Researcher: The target is a PAS domain-containing protein from Thalassospira, possibly a single domain of it, with this sequence: MAYAQEVRIPHLPDDTDHRVRAYVETWWDAARNGQLPERKRLNADVLSQWRDDICIYEYLPESRDFVIRIDAPNIIEASGECYTGCSPRQIDLDFGTTVYPTLLEVIDTGKPAFQRVGYERAVWEEWLRIMLPVQTTDRSGKVIKQVFVTHFLYRG

The starting design is an 85-residue minibinder: RERRRQLRRELRERRRQGGSSEEQDRDRLEELKMFVLDGYEILVNFMEENPGSDDDEVKDDIKFLPYNFLRSVERLLEFAERLAQ

Predicted complex (target, then binder):
Amino acid sequence: MAYAQEVRIPHLPDDTDHRVRAYVETWWDAARNGQLPERKRLNADVLSQWRDDICIYEYLPESRDFVIRIDAPNIIEASGECYTGCSPRQIDLDFGTTVYPTLLEVIDTGKPAFQRVGYERAVWEEWLRIMLPVQTTDRSGKVIKQVFVTHFLYRG
Amino acid sequence: RERRRQLRRELRERRRQGGSSEEQDRDRLEELKMFVLDGYEILVNFMEENPGSDDDEVKDDIKFLPYNFLRSVERLLEFAERLAQ
């Protein structure tokens, strides 16, 4: 894995692939009345088209950190590493990225984050990184915040 | 596991340096084997930590995990098939 050059963008580019746009639109459809979408409305069946792309990060409020519950097959192959059970801080240390501070912003604002991420392997590749906040409730009624993190090859 | 993570870092460095076709194939095969082992371990650990849970979130998470393992096996098989040609 090469260095990532990361650029925040306010929304998906106009020429974004239709499948990727549908993913983000699915999240917006679940965001009722400006509320953080619930996991049950964005479950694995609803998100079946993107199952190979979705990482699930869980927010740990006591430490203001995250644990990666599910790492996506497509990202594991691209990075050469599986980070399940790790903090995104480890990703940032390994690759010089800003995944952790971006996740904190997403949790604090409750709003999506979009980035173009460029890095060089054999050739230059550019990816769209999309962070979509969601929430769920455990059995005790405690609200659990999570972030869906995806990377889609952009271009080209 | 930490040992597999260290080995993966070493394999990534060797890939950047290049090498013979045989060395690259051997390194790729080893990388794919480690992905399969990671996927299996993640699945098993998750099942052991959540035995018989009827929590909706756990049930939904379980729907994601087999894809990691199955995809890693598929990638290994595809690579092995290419080598046999």
């Amino acid at each position: 894995m090469a260095y990532a050059q990361e650029v925040r963008i306010p929304h998906l580019p106009d020429d974004t692939d239709h499948r990727v746009r549908a993913y983000v639109e699915t999240w917006w459809d679940a965001a009722r009345n400006g509320q953080l979408p619930e996991r049950k409305r964005l479950n694995a069946d609803v998100l079946s088209q993107w199952r190979d792309d979705i990482c699930i990060y869980e927010y740990l409020p006591e430490s203001r950190d995250f644990v990666i519950r599910i790492d996506a097959p497509n990202i594991i192959e691209a990075s050469g590493e599986c980070y399940t059970g790790c903090s995104p801080r480890q990703i940032d240390l390994d690759f010089g990225t800003t995944v952790y501070p971006t996740l904190l912003e997403v949790i604090d604002t409750g709003k999506p984050a979009f980035q173009r991420v460029g890095y060089e392997r054999a050739v230059w590749e550019e990816w769209l990184r999309i962070m979509l906040p969601v929430q769920t409730t455990d059995r005790s009624g405690k609200v659990i915040k999570q972030v869906f993190v995806t990377h889609f090859l952009y271009r080209g | 596991r930490e040992r597999r993570r260290q080995l993966r870092r070493e394999l990534r460095e060797r890939r950047r340096q290049g090498g013979s076709s045989e060395e690259q194939d051997r390194d790729r095969l080893e990388e794919l084997k480690m992905f399969v082992l990671d996927g299996y371990e993640i699945l098993v650990n998750f099942m052991e930590e959540n035995p018989g849970s009827d929590d909706d979130e756990v049930k939904d998470d379980i729907k994601f995990l087999p894809y990691n393992f199955l995809r890693s096996v598929e990638r290994l098989l595809e690579f092995a098939e290419r080598l046999a040609q």

What is the site like?

Modeller: It spans helices, strands and loops of the target. It has basic residues such as Arg39, Arg51 and Arg69, acidic ones such as Asp45, Asp52, Glu77 and Glu81, and nonpolar ones such as Ile54, Ile56, Ile70, Pro73 and Ile76. The starting design cannot be placed on the target with confidence. Every structure we discuss, and every rise, fall or lack of change in binding, is a computational estimate rather than a measurement.

Researcher: Each trial makes a replacement in the best design so far, the reference, and is compared with it. What does F64H do, in the binder's third helix?

Modeller: Predicted binding is reduced. Histidine puts a smaller, more polar ring in place of phenylalanine, so hydrophobic surface may matter here. Neither version has a reliable pose, however, so no particular contact can be blamed.

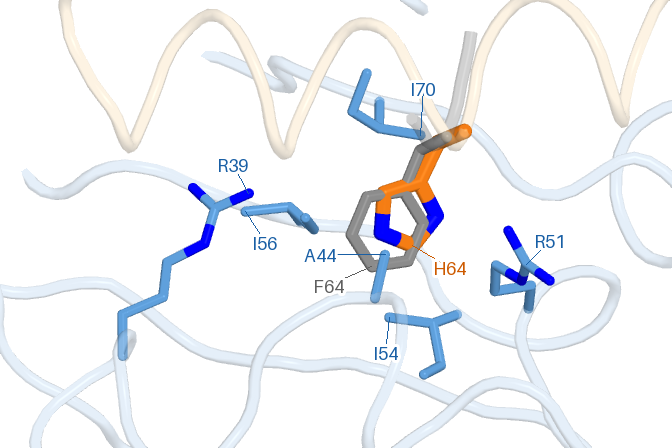
Binder replacement F64H, with the old side chain in gray, the new one in orange, and target residues including Ala44, Ile54, Ile56 and Ile70 in blue. Dashes in these pictures mark polar contacts in a single prediction; the discussion ignores those that don't recur across predictions.

Researcher: What about D54N, in a loop of the binder?

Modeller: Predicted binding is essentially unchanged. Asparagine keeps roughly the shape of aspartate without its charge. The binder's placement stays uncertain, and the starting design remains the reference.

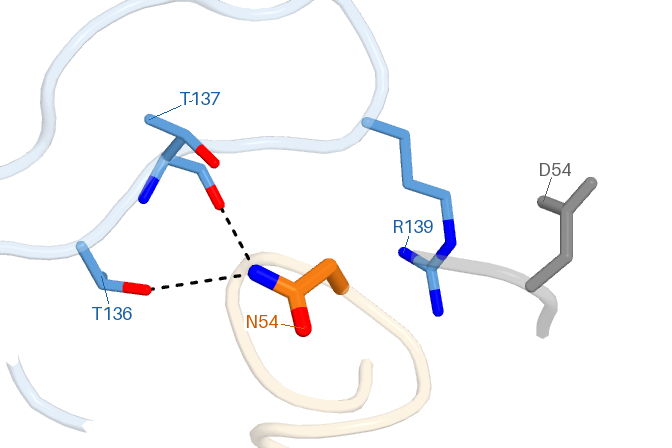
D54N with target Thr136, Thr137 and Arg139, the old binder superimposed on the new pose.

Researcher: And F46Q, in the second helix?

Modeller: That gives a poorer predicted binder. An aromatic side chain becomes a flexible, polar one, which could cost some nonpolar packing, but there is no dependable pose for either version to support that idea.

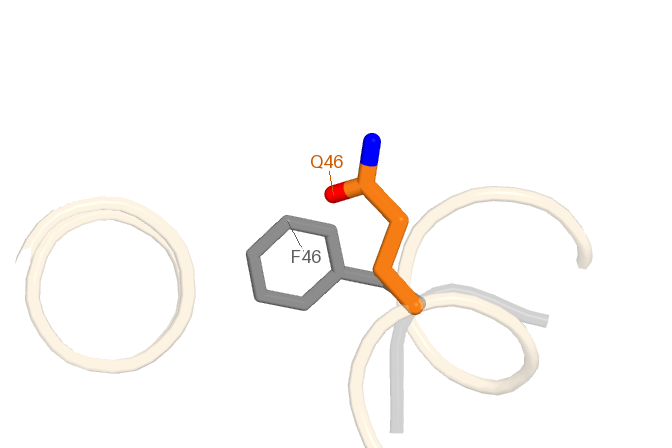
F46Q, with the old binder laid over the new pose and no target residue near enough to draw.

Researcher: Back at binder position 64, what happens with F64R?

Modeller: Predicted affinity is lower, and the pose is still unresolved. Histidine and arginine differ greatly in shape, yet both are more polar than phenylalanine and both fare worse. I infer that this position prefers a hydrophobic side chain.

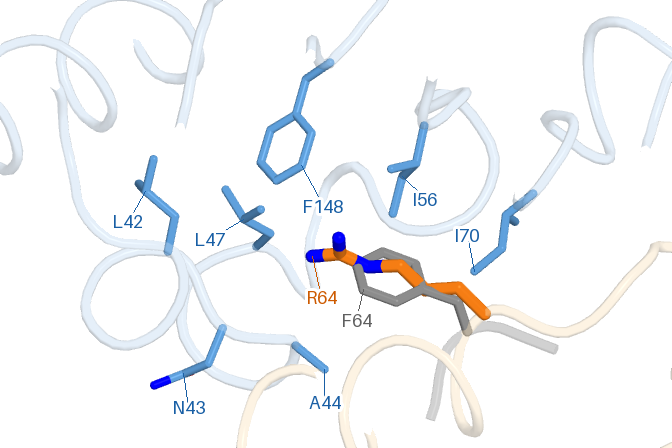
F64R with target residues including Leu42, Ala44, Leu47, Ile56, Ile70 and Phe148.

Researcher: How does R15M fare, in the first helix?

Modeller: Predicted binding is greatly improved, and this design becomes the reference. The binder now has a defined pose, although its Met15 makes no consistent contact with the target, so direct contacts do not explain the gain. Removing a charge from this arginine-rich helix might ease internal repulsion, and methionine suits a helix well.

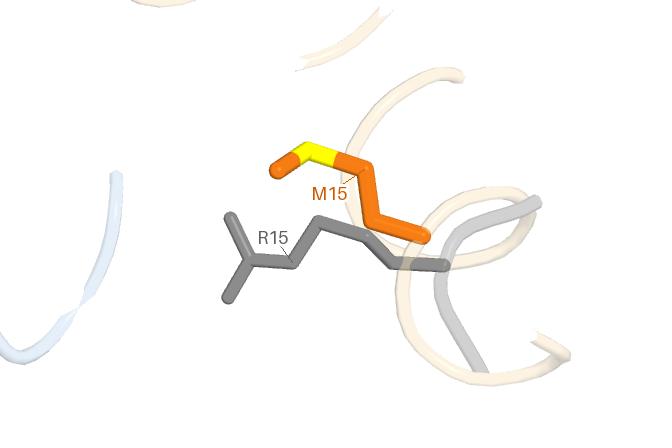
R15M, with no target residue close enough to be shown.

Researcher: With Met15 carried forward, what does E57V do in the third helix?

Modeller: It is expected to reduce affinity. The binder's Glu57 forms salt bridges with target Arg39 and Arg69 and a hydrogen bond to Gln146, despite lying near the like charge of target Glu58. Valine only rests against target Thr136. Elsewhere, binder Asn68 gains packing with target Pro73, and binder Arg75 a salt bridge with target Glu77, but these apparently do not make up for the lost polar contacts.

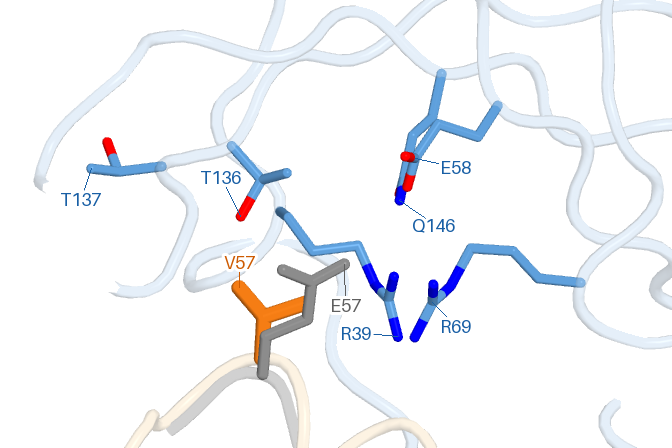
E57V with target Arg39, Glu58, Arg69, Thr136 and Gln146 among the residues shown.

Researcher: What comes of R12Y, in the first helix?

Modeller: Predicted binding is reduced. The binder's Arg12 lies against target Glu81 and forms a salt bridge with it, whereas tyrosine only grazes that residue. Losing the positive charge opposite a carboxylate is the likely cost.

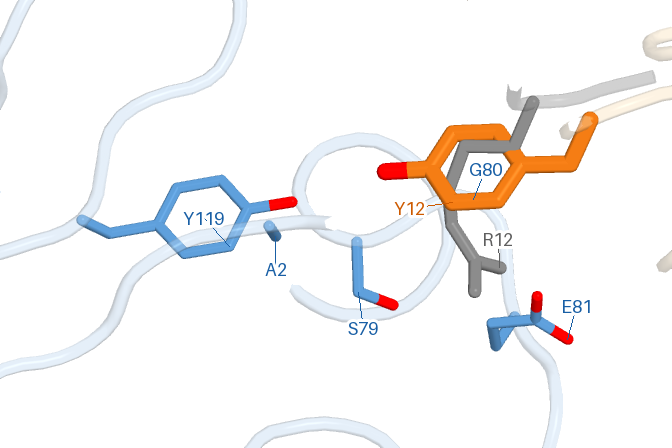
R12Y with target Ala2, Ser79, Gly80, Glu81 and Tyr119.

Researcher: And L65F, in the third helix?

Modeller: It is a far poorer predicted binder. The binder's Leu65 sits against target Ile70, and with phenylalanine the complex no longer has a reliable arrangement. Both side chains are hydrophobic, so the trouble is probably the size or shape of the rigid ring.

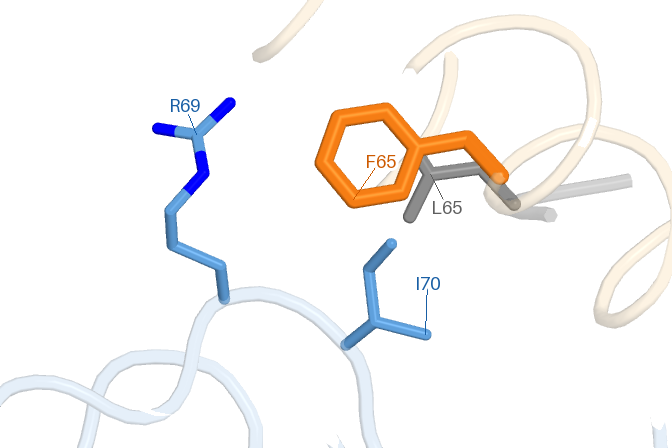
L65F with target Arg69 and Ile70.

Researcher: Further along that helix, what does R75H do?

Modeller: Predicted affinity is much lower. The binder's Arg75 hydrogen-bonds to the backbone of target Pro73 and to Asn74, and lies along target Glu77. With histidine, the binder's placement becomes uncertain. Being shorter and mostly neutral, histidine presumably cannot match arginine's reach and hydrogen bonding at this target helix.

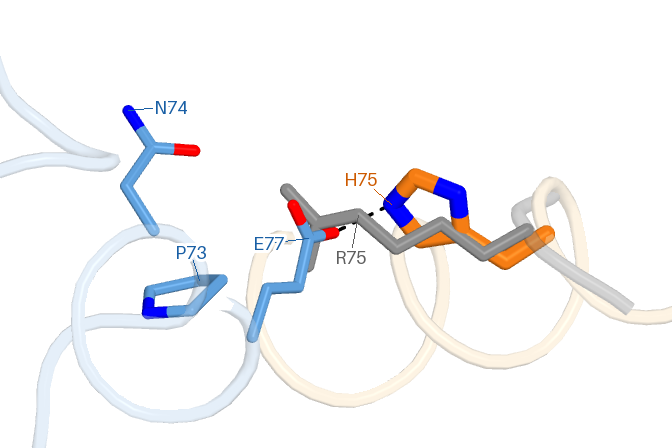
R75H with target Pro73, Asn74 and Glu77.

Researcher: Returning to binder position 12, how does R12M compare with the reference?

Modeller: This replacement is expected to reduce affinity. Methionine gives up the salt bridge to target Glu81 and finds no lasting partner. The pose also shifts: binder Arg1 loses its hydrogen bond to the backbone of target Thr84, binder Arg28 its salt bridge to target Glu77, and binder Phe35 its packing with target Ile76. In exchange, binder Phe64 meets target Asn43 and Leu47, and binder Pro66 meets target Asp71. Since tyrosine and methionine both fall short, the charge of Arg12 seems to help hold this side of the binder in place.

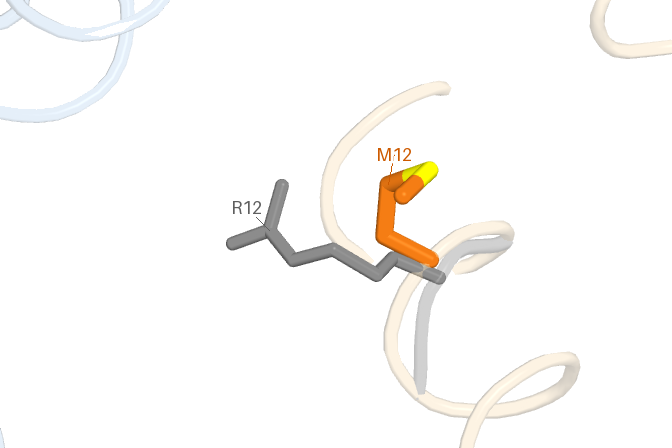
R12M, with the old binder overlaid on the new pose and no target residue within drawing distance.

Researcher: What about S21D, in the second helix?

Modeller: Predicted binding is reduced. Neither serine nor aspartate steadily touches the target, and binder Asn68 and Arg75 even gain packing with target Pro73, so the contacts do not account for the result. An added negative charge beside the binder's Glu22 and Glu23 might be unfavorable.

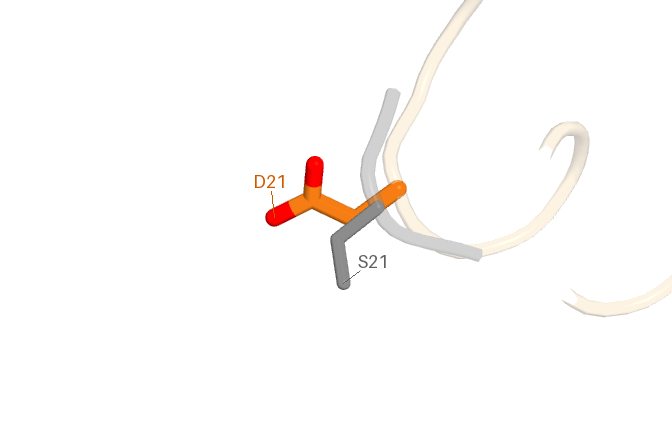
S21D, with no target residue near enough to appear.

Researcher: What is the outcome of R71K, in the third helix?

Modeller: The lysine version is a poorer predicted binder. The binder's Arg71 packs against target Asp52 and Pro73 and forms a salt bridge with Asp52. Lysine keeps the salt bridge and the Pro73 contact but loses the packing against Asp52. This suggests that arginine's broad, flat guanidinium group contributes something beyond charge.

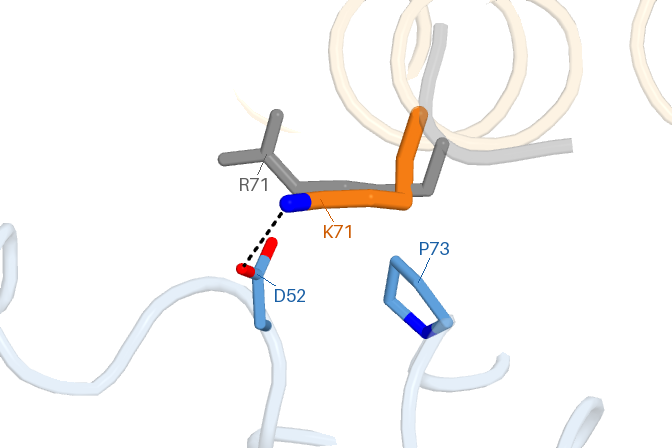
R71K with target Asp52 and Pro73.

Researcher: And F35N, in the second helix?

Modeller: Predicted affinity stays about the same. The binder's Phe35 covers target Ile76, Glu77 and Gly80, while asparagine only brushes Ile76 and Glu77. Meanwhile, binder Arg5 gains a salt bridge to target Glu81, and binder Arg16 touches target Met1 and hydrogen-bonds to its backbone. These gains may offset the lost ring, or the ring may contribute little. The reference keeps Phe35.

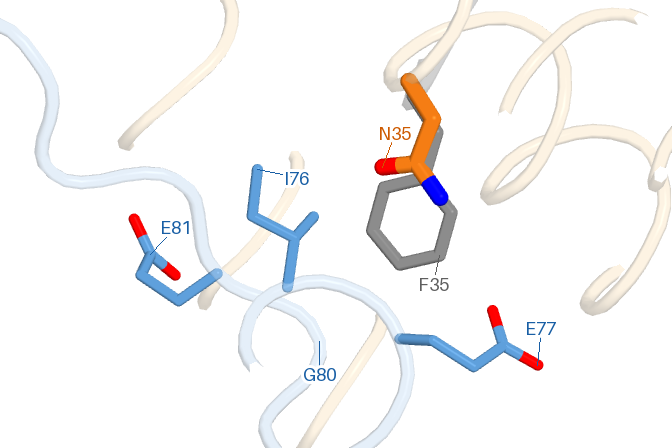
F35N with target Ile76, Glu77, Gly80 and Glu81.

Researcher: How does D60G turn out, in the third helix?

Modeller: Predicted binding is sharply reduced. The binder's Asp60 forms a salt bridge with target Arg39, rests against Asn43 and hydrogen-bonds to the backbone of Ala44. With glycine, no trustworthy pose remains. Glycine has no side chain to make those contacts and also tends to destabilize helices, and either effect could contribute.

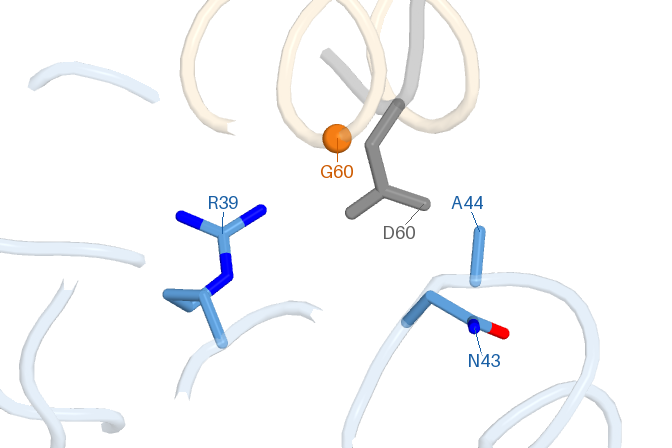
D60G with target Arg39, Asn43 and Ala44.

Researcher: What does P66A do, in the same helix?

Modeller: It is expected to enhance affinity greatly, and it joins Met15 in the new reference. Neither proline nor alanine here makes a persistent target contact, but the neighbors rearrange. Binder Tyr67 trades its hydrogen bond to target Arg51 for a hydrogen bond and packing with Asp52, and binder Asn68 settles against target Pro73. Binder Phe64 loses contact with target Arg51, as does binder Leu65 with target Ile70. Proline lacks the backbone amide hydrogen that a regular helix uses, so alanine plausibly lets this helix form more cleanly and present its side chains better.

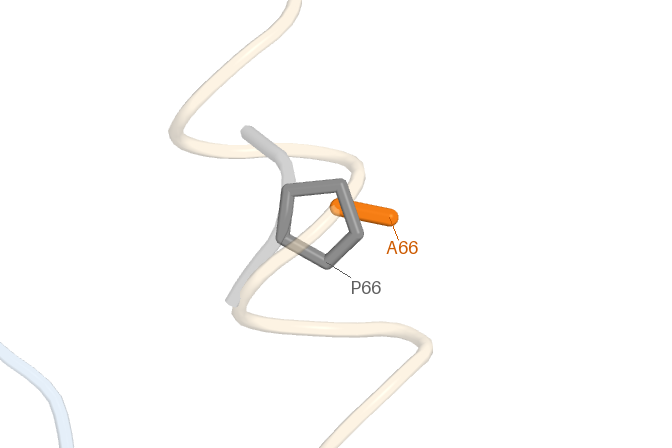
P66A, with no target residue close enough to draw.

Researcher: On that reference, what about M34L in the second helix?

Modeller: Predicted binding is effectively unchanged. One hydrophobic, helix-friendly residue replaces another, and neither engages the target consistently. The binder keeps Met34.

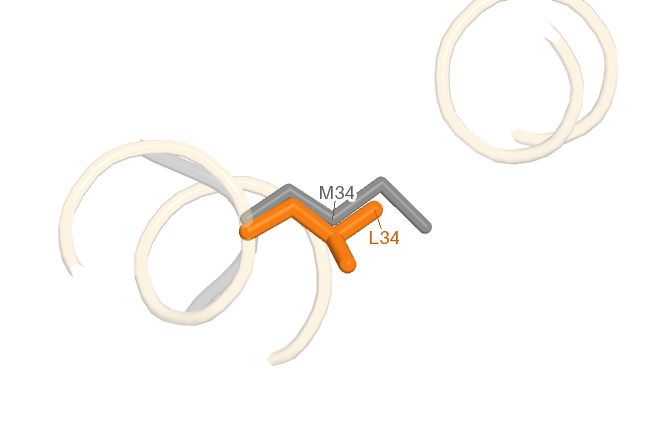
M34L, with no target residue in drawing range.

Researcher: And L70A, in the third helix?

Modeller: It is about as good a predicted binder as the reference. Neither side chain holds a contact with the target, and leucine's extra bulk appears dispensable here. The replacement is not carried forward.

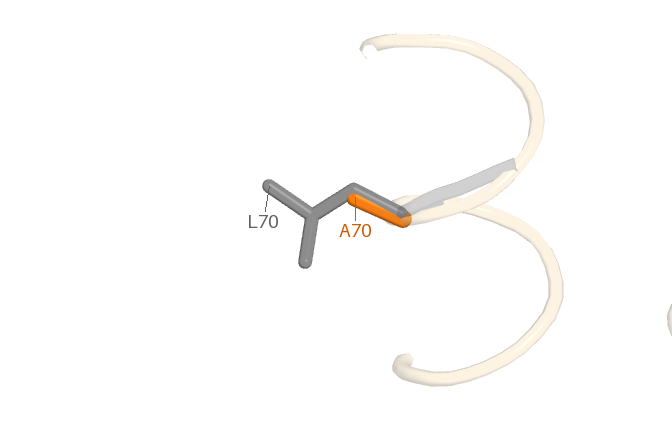
L70A, with no target residue near enough to be shown.

Researcher: What does E57V do now that the binder carries Ala66?

Modeller: This time predicted affinity is about level with the reference. Here binder Glu57 has a salt bridge to target Arg39, hydrogen bonds to Thr136 and Gln146, and packing with Thr136, and it is still close to target Glu58. Valine packs against target Arg39 and Thr136. Compared with the earlier trial, there is no salt bridge to target Arg69 to lose, and valine stays in touch with Arg39, which may explain why the same replacement is now tolerated. Glu57 stays.

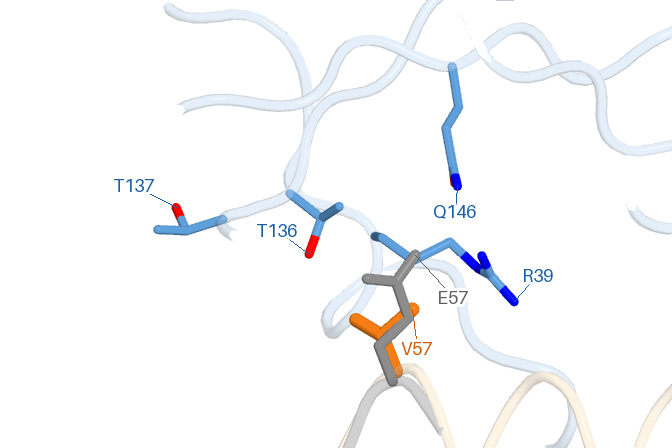
E57V with target Arg39, Thr136, Thr137 and Gln146.

Researcher: Which design is best overall?

Modeller: The one carrying R15M and P66A. It is a far better predicted binder than the start, with a confidently modelled interface, and its sequence is: RERRRQLRRELRERMRQGGSSEEQDRDRLEELKMFVLDGYEILVNFMEENPGSDDDEVKDDIKFLAYNFLRSVERLLEFAERLAQ

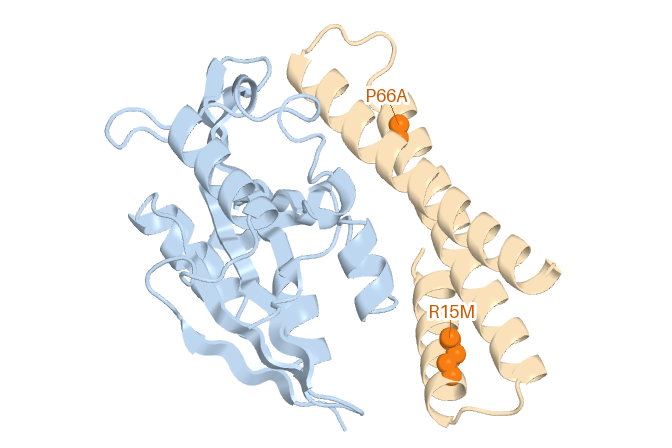
The whole final complex, with the target in pale blue, the binder in pale orange, and the side chains from R15M and P66A as orange spheres.

Researcher: So what does this target want from a binder?

Modeller: The predictions favor a third helix that carries most of the interface, with acidic, then hydrophobic, then basic side chains. At its beginning, binder Glu57, Asp60 and Asp61 pair with target Arg39. Asp60 looks especially worth keeping, while the need for Glu57 depends on the surrounding design. In the middle, binder Phe64 sits against target Ala44, Ile54, Ile56 and Ile70, which fits a preference for a nonpolar ring. Further on, arginines are favored at binder position 71, against target Asp52 and Pro73, and at 75, against target Pro73, Asn74 and Glu77. Binder Lys63, Tyr67 and Asn68 add polar contacts with target Asp45, Asp52 and the Asp71 backbone respectively, although no trial tests them.

Beyond that helix, binder Arg5, Arg8 and Arg12 pair with target Glu81, and binder Arg28 with target Glu77. Of these only position 12 is tested, and it appears to want a positive charge. Binder Phe35 and Ile42 supply further packing, though asparagine is tolerated at 35.

The predictions also favor methionine at binder position 15 and alanine at 66, so residues without steady target contacts deserve attention too. They argue against proline at 66, glycine at 60, polar residues at 64, neutral ones at 12, lysine at 71 and histidine at 75. Phenylalanine at 65, glutamine at 46 and aspartate at 21 are also disfavored in the designs where they are tried, for less certain reasons.